Side-chain replacements in a minibinder against McrB

The target is the mitomycin resistance protein McrB from Streptomyces lavendulae.

Target sequence: MTSSDGSDLTTLVNVGRSVARYFERIGITEIAQLRDRDPVELYERMSAAFGQRLDPCLLDTVMSAVDQAEGLPARPWWHYTPERKRLLAGEGHDRAGGTAGEGTA

Starting binder sequence: PSMSVDEVIALLQSGKLSEQEAIELIYAYADQLGDMALKEGMSERERRRLISDIKRFIAVLNTPAMKKLGIKENFSVDQLEQMVRYLEAQ

Every structure and every effect on binding described here is computed, not measured.

Would you expect D to E at position 31 to loosen this binder's hold on the target?

Prediction: No, the hold is about the same. Both acids form salt bridges from the binder's second helix to target R84 and K85, so the extra length seems to add little. A variant is carried forward only if it improves on the best design so far, so the starting design stays.

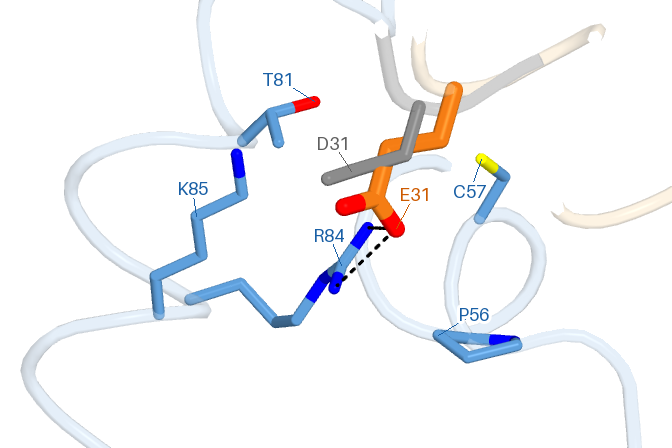
D to E at position 31 near target R84 and K85, with the old side chain gray, the new one orange and target residues blue. Here and below, any dashes link polar atoms that lie close in one sampled model; a bond that most other predictions lack is treated as absent in the text.

How do Q to E at position 20, G to V at position 34, A to F at position 37 and E to N at position 73 alter recognition of the target?

Prediction: Recognition improves, and all four replacements are carried forward. On the second helix, binder G34 only grazes target W78, whereas valine rests against target W77 and T81. Binder F37 meets target W78 with a larger side chain than alanine's. Binder position 73 loses its hydrogen bond to target Q52, and position 20 has no lasting contact. Better covering of the tryptophans is a plausible cause, though no replacement is tested alone.

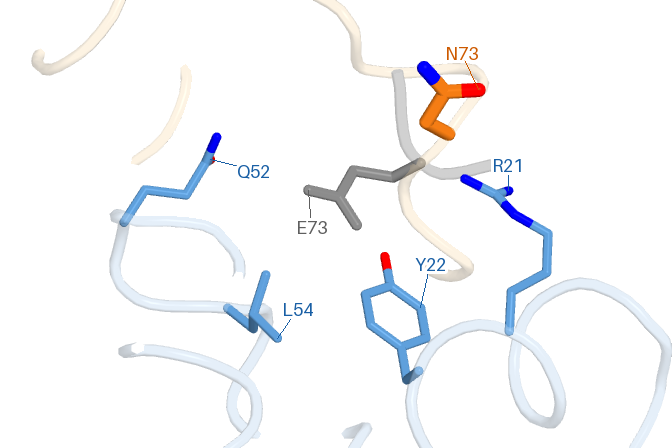
E to N at position 73, with target R21, Y22, Q52 and L54.

Do E to D at position 19, L to R at position 69, K to R at position 72 and A to S at position 89 reduce how well the binder holds on?

Prediction: No, the hold is essentially unaffected. None of the original residues has a steady target partner, and of the new ones only R72 brushes target R21 and Y22.

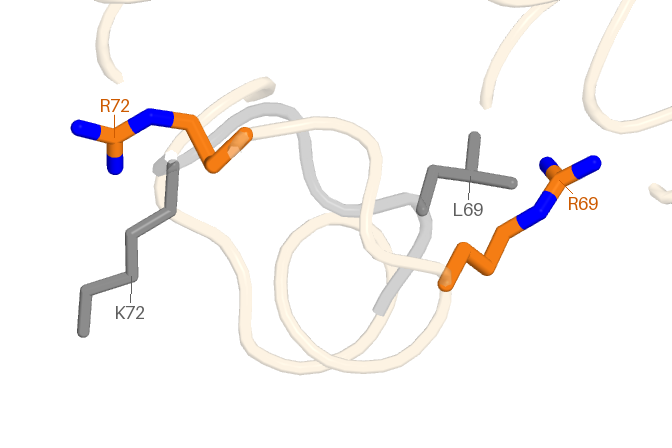
K to R at position 72 and L to R at position 69, with no target residue close enough to draw.

Would K to R at position 72 alone make the binder better?

Prediction: Probably not; it looks unchanged. This loop position keeps its positive charge, and neither side chain settles against the target.

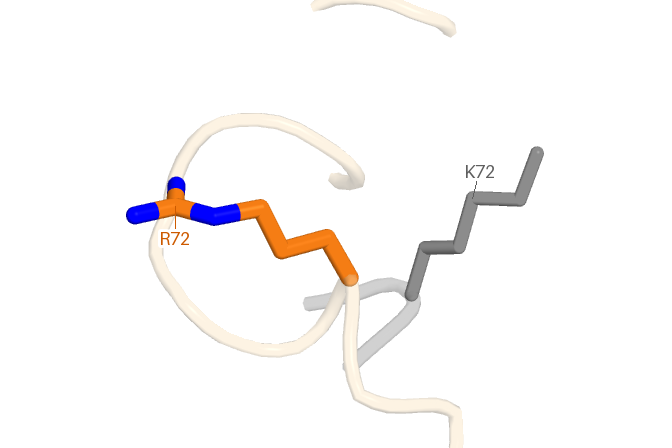
K to R at position 72, with no target residue within drawing range.

Would a variant with Y to K at position 27, D to R at position 31, N to W at position 74 and F to M at position 75 be preferred over the best design so far?

Prediction: No, the best design so far is expected to bind far better. The variant cannot be placed reliably on the target, so its contacts are unknown. It removes the binder's Y27 ring from target residues R53 to P56, and its F75 ring from target D55, C57 and L58. It also puts a positive charge where an acid pairs with target R84 and K85. Any of these could hurt, as could added bulk at binder position 74, beside target Y22.

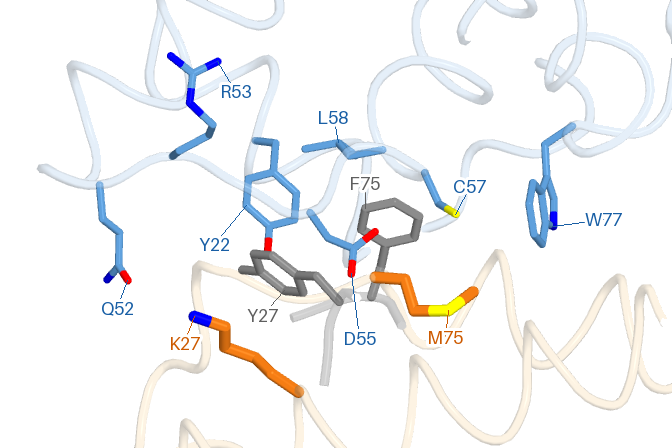
F to M at position 75 and Y to K at position 27, with target residues including R53, D55, C57 and L58.

Is a variant with Y to E at position 27, F to L at position 75, S to H at position 76 and Q to M at position 82 a poorer binder than the best design so far?

Prediction: Yes, a far poorer one. Binder E27 still reaches target D55 and P56 but lacks tyrosine's contacts with R53 and L54. Binder L75 lies against target S18 and Y22 instead of C57 and L58. Binder H76 and M82 give up hydrogen bonds to target D55 and W77, respectively. Losing both aromatic rings may matter, but the blame cannot be divided.

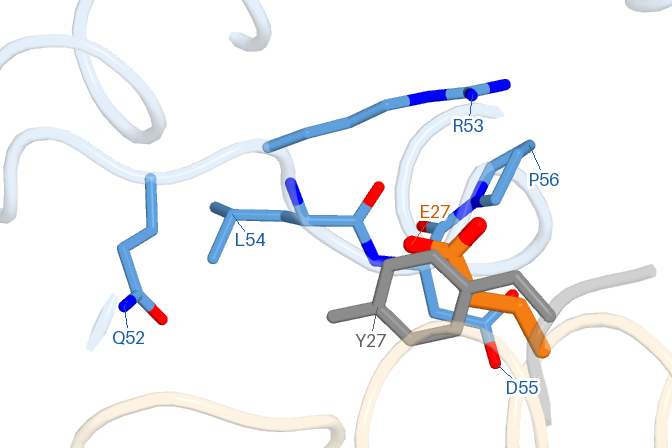
Y to E at position 27, beside target Q52 through P56.

Would you expect R to K at position 47 to loosen the binder's hold?

Prediction: Yes, it loosens greatly. Neither residue, on the third helix, makes steady contact with the target. Elsewhere, binder Y27 loses its hydrogen bonds to the target backbone, and binder L38 leaves target W78. The effect may be indirect; the contacts do not explain how it arises.

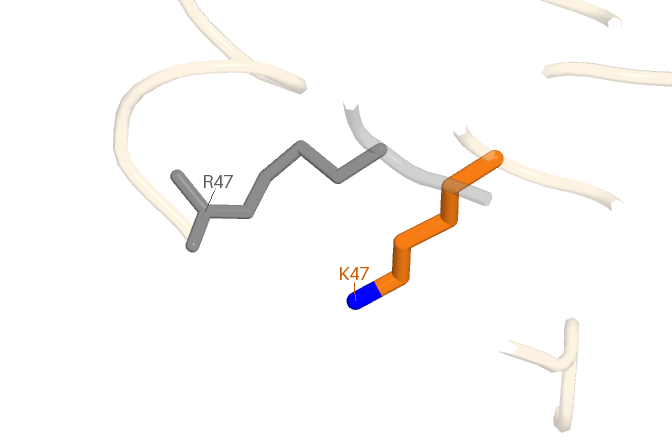
R to K at position 47, with no target residue near enough to show.

How does N to I at position 74 alter the way the binder recognises the target?

Prediction: Recognition is about the same. Polar or nonpolar, this fifth-helix side chain only skims target Y22, probably too lightly for the difference to count.

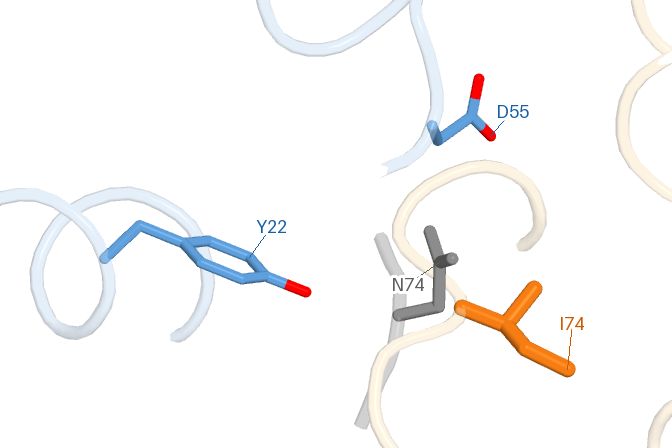
N to I at position 74, with target Y22 and D55.

Does Q to G at position 79 reduce how well the binder holds on?

Prediction: No, the hold is much the same. Glutamine, on the fifth helix, lies against target C57 and W77 and hydrogen-bonds to the C57 backbone, while glycine hardly reaches W77. Those contacts appear dispensable, or are offset by new ones from binder residues 72 to 74.

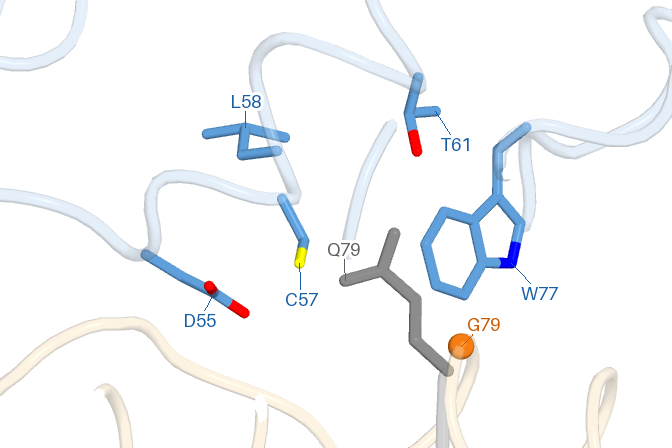
Q to G at position 79, with target residues including C57, T61 and W77.

Would Y to F at position 27, E to R at position 40, V to F at position 60 and Q to N at position 79 make the binder better?

Prediction: Probably not; it looks unchanged. Binder F27 loses tyrosine's hydrogen bonds but still covers target R53 through P56, suggesting that the ring matters more than the hydroxyl. Binder N79 keeps contact with target W77, and binder positions 40 and 60 remain outside the interface.

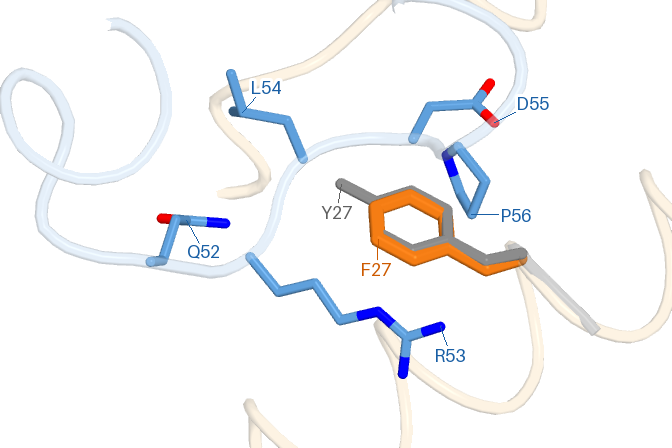
Y to F at position 27, beside target Q52 through P56.

Would a variant with K to R at position 39, S to E at position 52, K to R at position 55 and S to I at position 76 be preferred for engaging the target?

Prediction: No; it is expected to match the best design so far. Of these binder positions only 76 touches the target, exchanging a hydrogen bond to target D55 for packing against it. The serine hydroxyl seems unnecessary.

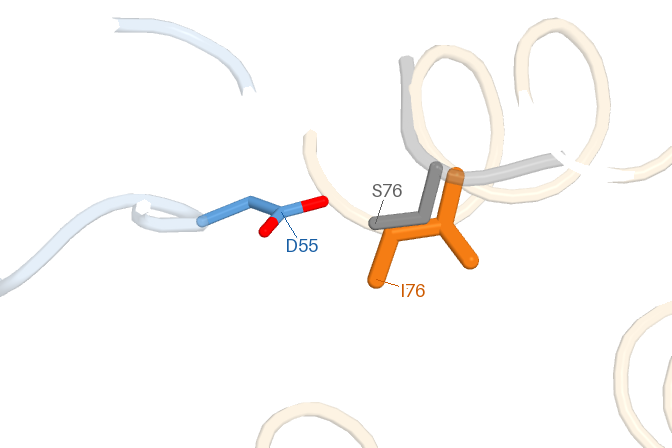
S to I at position 76, with target D55.

Is a variant with Y to H at position 27, F to D at position 37, L to W at position 38 and N to Y at position 74 a poorer binder than the best design so far?

Prediction: Yes, much poorer, and the binder shifts on the target. Binder H27 touches only target D55 and P56, and binder D37 loses phenylalanine's contact with target W78, although binder W38 still reaches it. Binder Y74 gains hydrogen bonds to target Q52 and D55. These apparently cannot offset the losses, which may stem from several replacements.

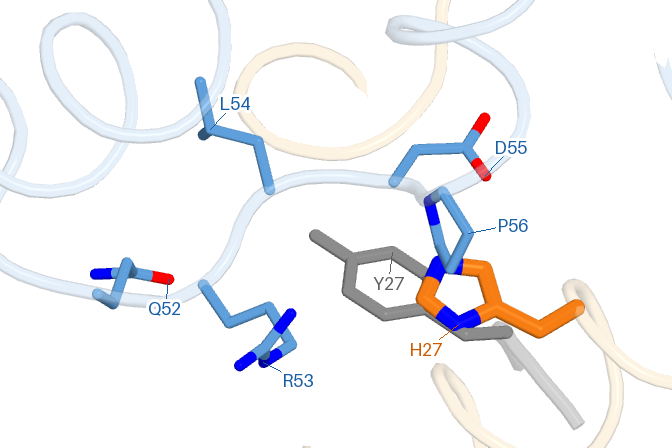
Y to H at position 27, beside target Q52 through P56.

Would you expect E to D at position 24, Y to E at position 27, D to E at position 31 and F to I at position 75 to loosen the hold?

Prediction: Yes, it loosens. Binder D24 keeps the salt bridge to target R53, and binder E27 adds another, but of tyrosine's packing only that with target P56 survives. Binder E31 pairs with target R84 but not K85, and binder I75 touches only target D55. An extra charge pair seems a poor substitute for broad packing.

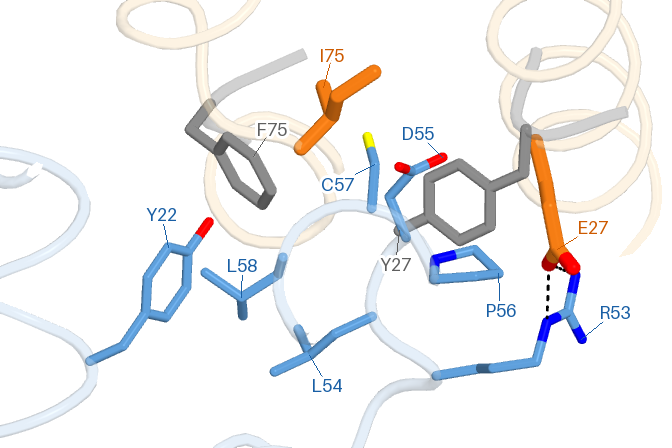
Y to E at position 27 and F to I at position 75, with target Y22 and R53 through L58.

How do D to E at position 35, S to Y at position 76, Q to Y at position 79 and Q to I at position 82 alter recognition?

Prediction: Recognition is roughly unchanged. Binder Y76 adds contact with target C57, binder Y79 with target L58 and T61, and binder I82 with target N14 and W78. However, binder positions 35 and 24 lose their salt bridges to target K85 and R53, respectively. The gains and losses may cancel.

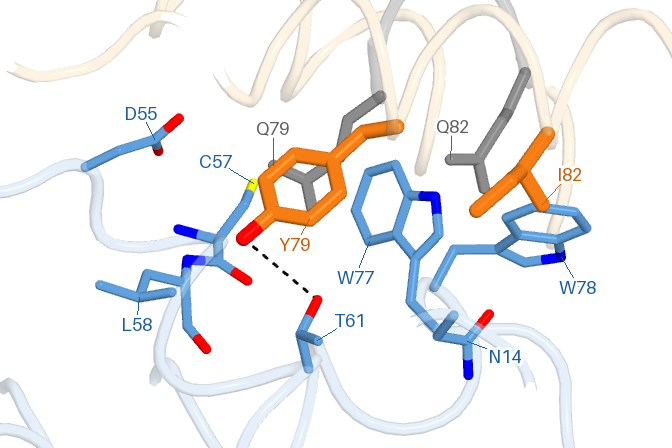
Q to Y at position 79 and Q to I at position 82, with target residues including N14, T61, W77 and W78.

Does F to I at position 75, on its own, reduce the binder's hold?

Prediction: No, the hold is about the same. Isoleucine keeps phenylalanine's contacts with target D55 and L58, and touches V19 in place of C57. A branched hydrophobic side chain apparently suffices, which points more suspicion at binder position 27 in the variants that change both.

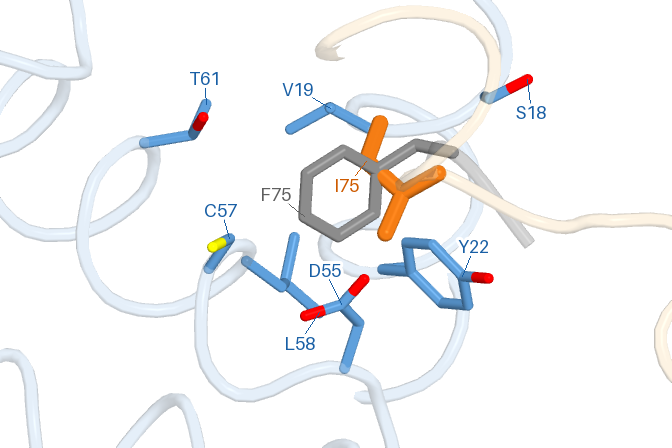
F to I at position 75, with target residues including V19, D55, C57 and L58.

Would I to L at position 23, S to I at position 76, V to I at position 77 and Y to H at position 86 make the binder better?

Prediction: Probably, yes, and all four replacements are carried forward. Binder H86 rests on target W78 as tyrosine does, binder L23 still just brushes target Q52, and binder position 77 has no steady partner. Binder I76 gives up the hydrogen bond to target D55, and binder E24 loses its salt bridge to target R53. These contacts do not account for the gain.

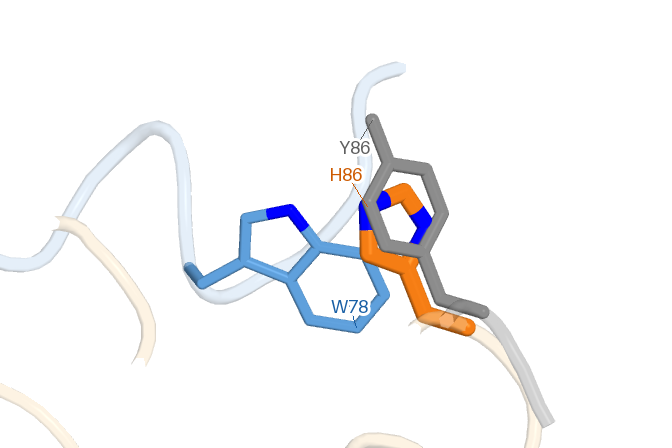
Y to H at position 86, with target W78.

Would K to R at position 72 be preferred when made in this new best design so far?

Prediction: No; neither is expected to bind better. Lysine here leans on target F50, while arginine uses its backbone to hydrogen-bond to target R21, apparently an even trade.

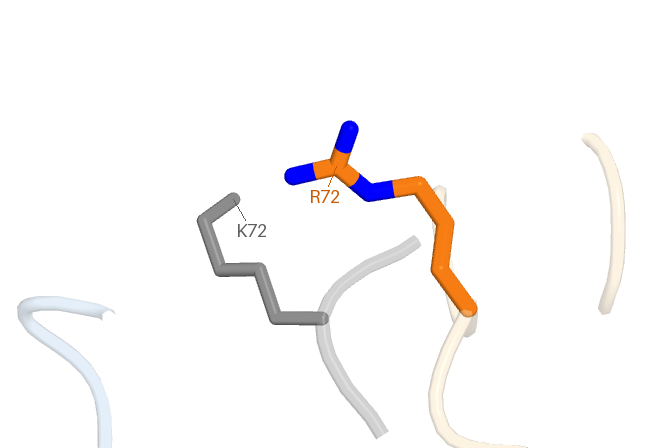
K to R at position 72, with the old binder laid onto the new pose and no target residue close enough to draw.

Is a variant with E to D at position 24, N to D at position 73, N to E at position 74 and Q to A at position 79 a poorer binder than the best design so far?

Prediction: No, a roughly equivalent one. Binder D24 and E74 turn glancing contacts into salt bridges with target R53 and R21, respectively. Binder D73 gains hydrogen bonds but brings its negative charge close to target D55, and binder A79 loses contact with target C57. These costs may offset the new pairs.

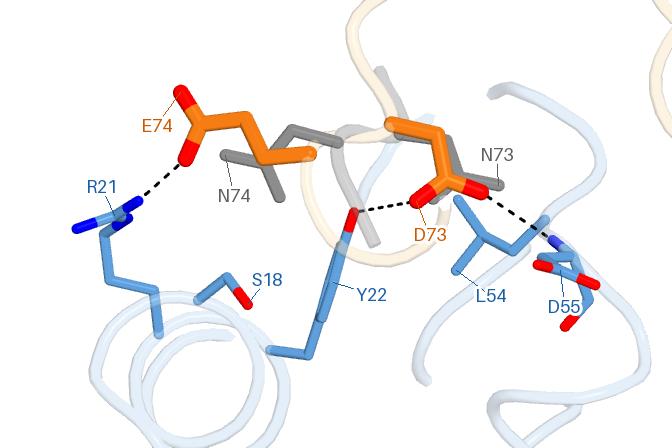
N to D at position 73 and N to E at position 74, with target residues including R21, Y22 and D55.

Would you expect A to K at position 30 to loosen the binder's hold?

Prediction: No, it tightens it, and the replacement is kept. Alanine, on the second helix, has no steady target contact. Lysine reaches across to lie against target D55 and C57 and forms a salt bridge with D55, so both its length and its charge probably help. Binder E24 also regains its salt bridge to target R53.

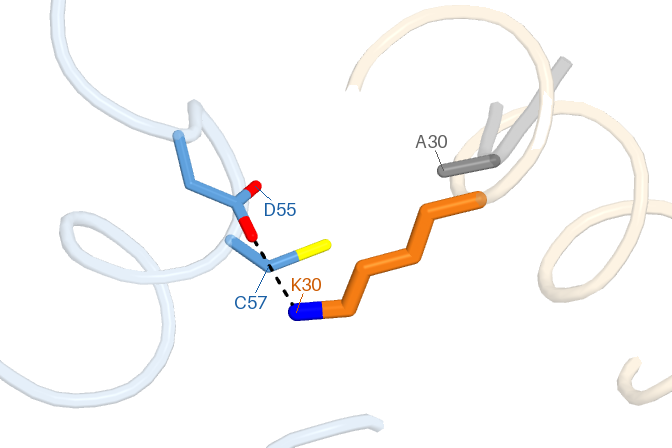
A to K at position 30, with target D55 and C57.

This last variant is the best overall. Its modelled interface is confident, and it is predicted to bind far better than the starting design.

Final binder sequence: PSMSVDEVIALLQSGKLSEEEALELIYAYKDQLVDMFLKEGMSERERRRLISDIKRFIAVLNTPAMKKLGIKNNFIIDQLEQMVRHLEAQ

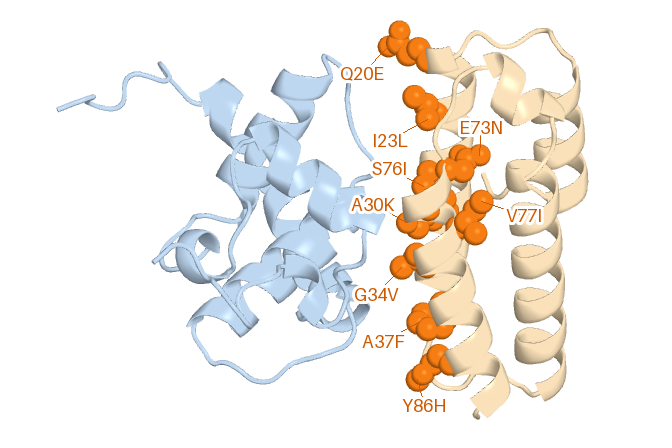
The final complex, with the target pale blue, the binder pale orange and side chains that differ from the start as orange spheres.

The predictions favor a binder that meets McrB with its second and fifth helices. Binder position 27 suits tyrosine or phenylalanine, spread over the target's R53 to P56 stretch. The favored charges complement the target's: lysine at binder position 30 for target D55, acids at 31 and 35 for target K85, and, less critically, an acid at 24 for target R53. Hydrophobic binder residues V34, F37 and L38 cover target W77, W78 and T81, with binder Q82, M83 and H86 also meeting the tryptophans. Binder position 75 accepts phenylalanine or isoleucine against target V19 and L58, while 76 and 79 tolerate varied side chains.

The predictions disfavor variants with lysine, glutamate or histidine at binder position 27, arginine at 31 or aspartate at 37, although each appears only alongside other replacements. They also favor keeping binder R47, where even a conservative replacement away from the interface is computed to weaken binding greatly.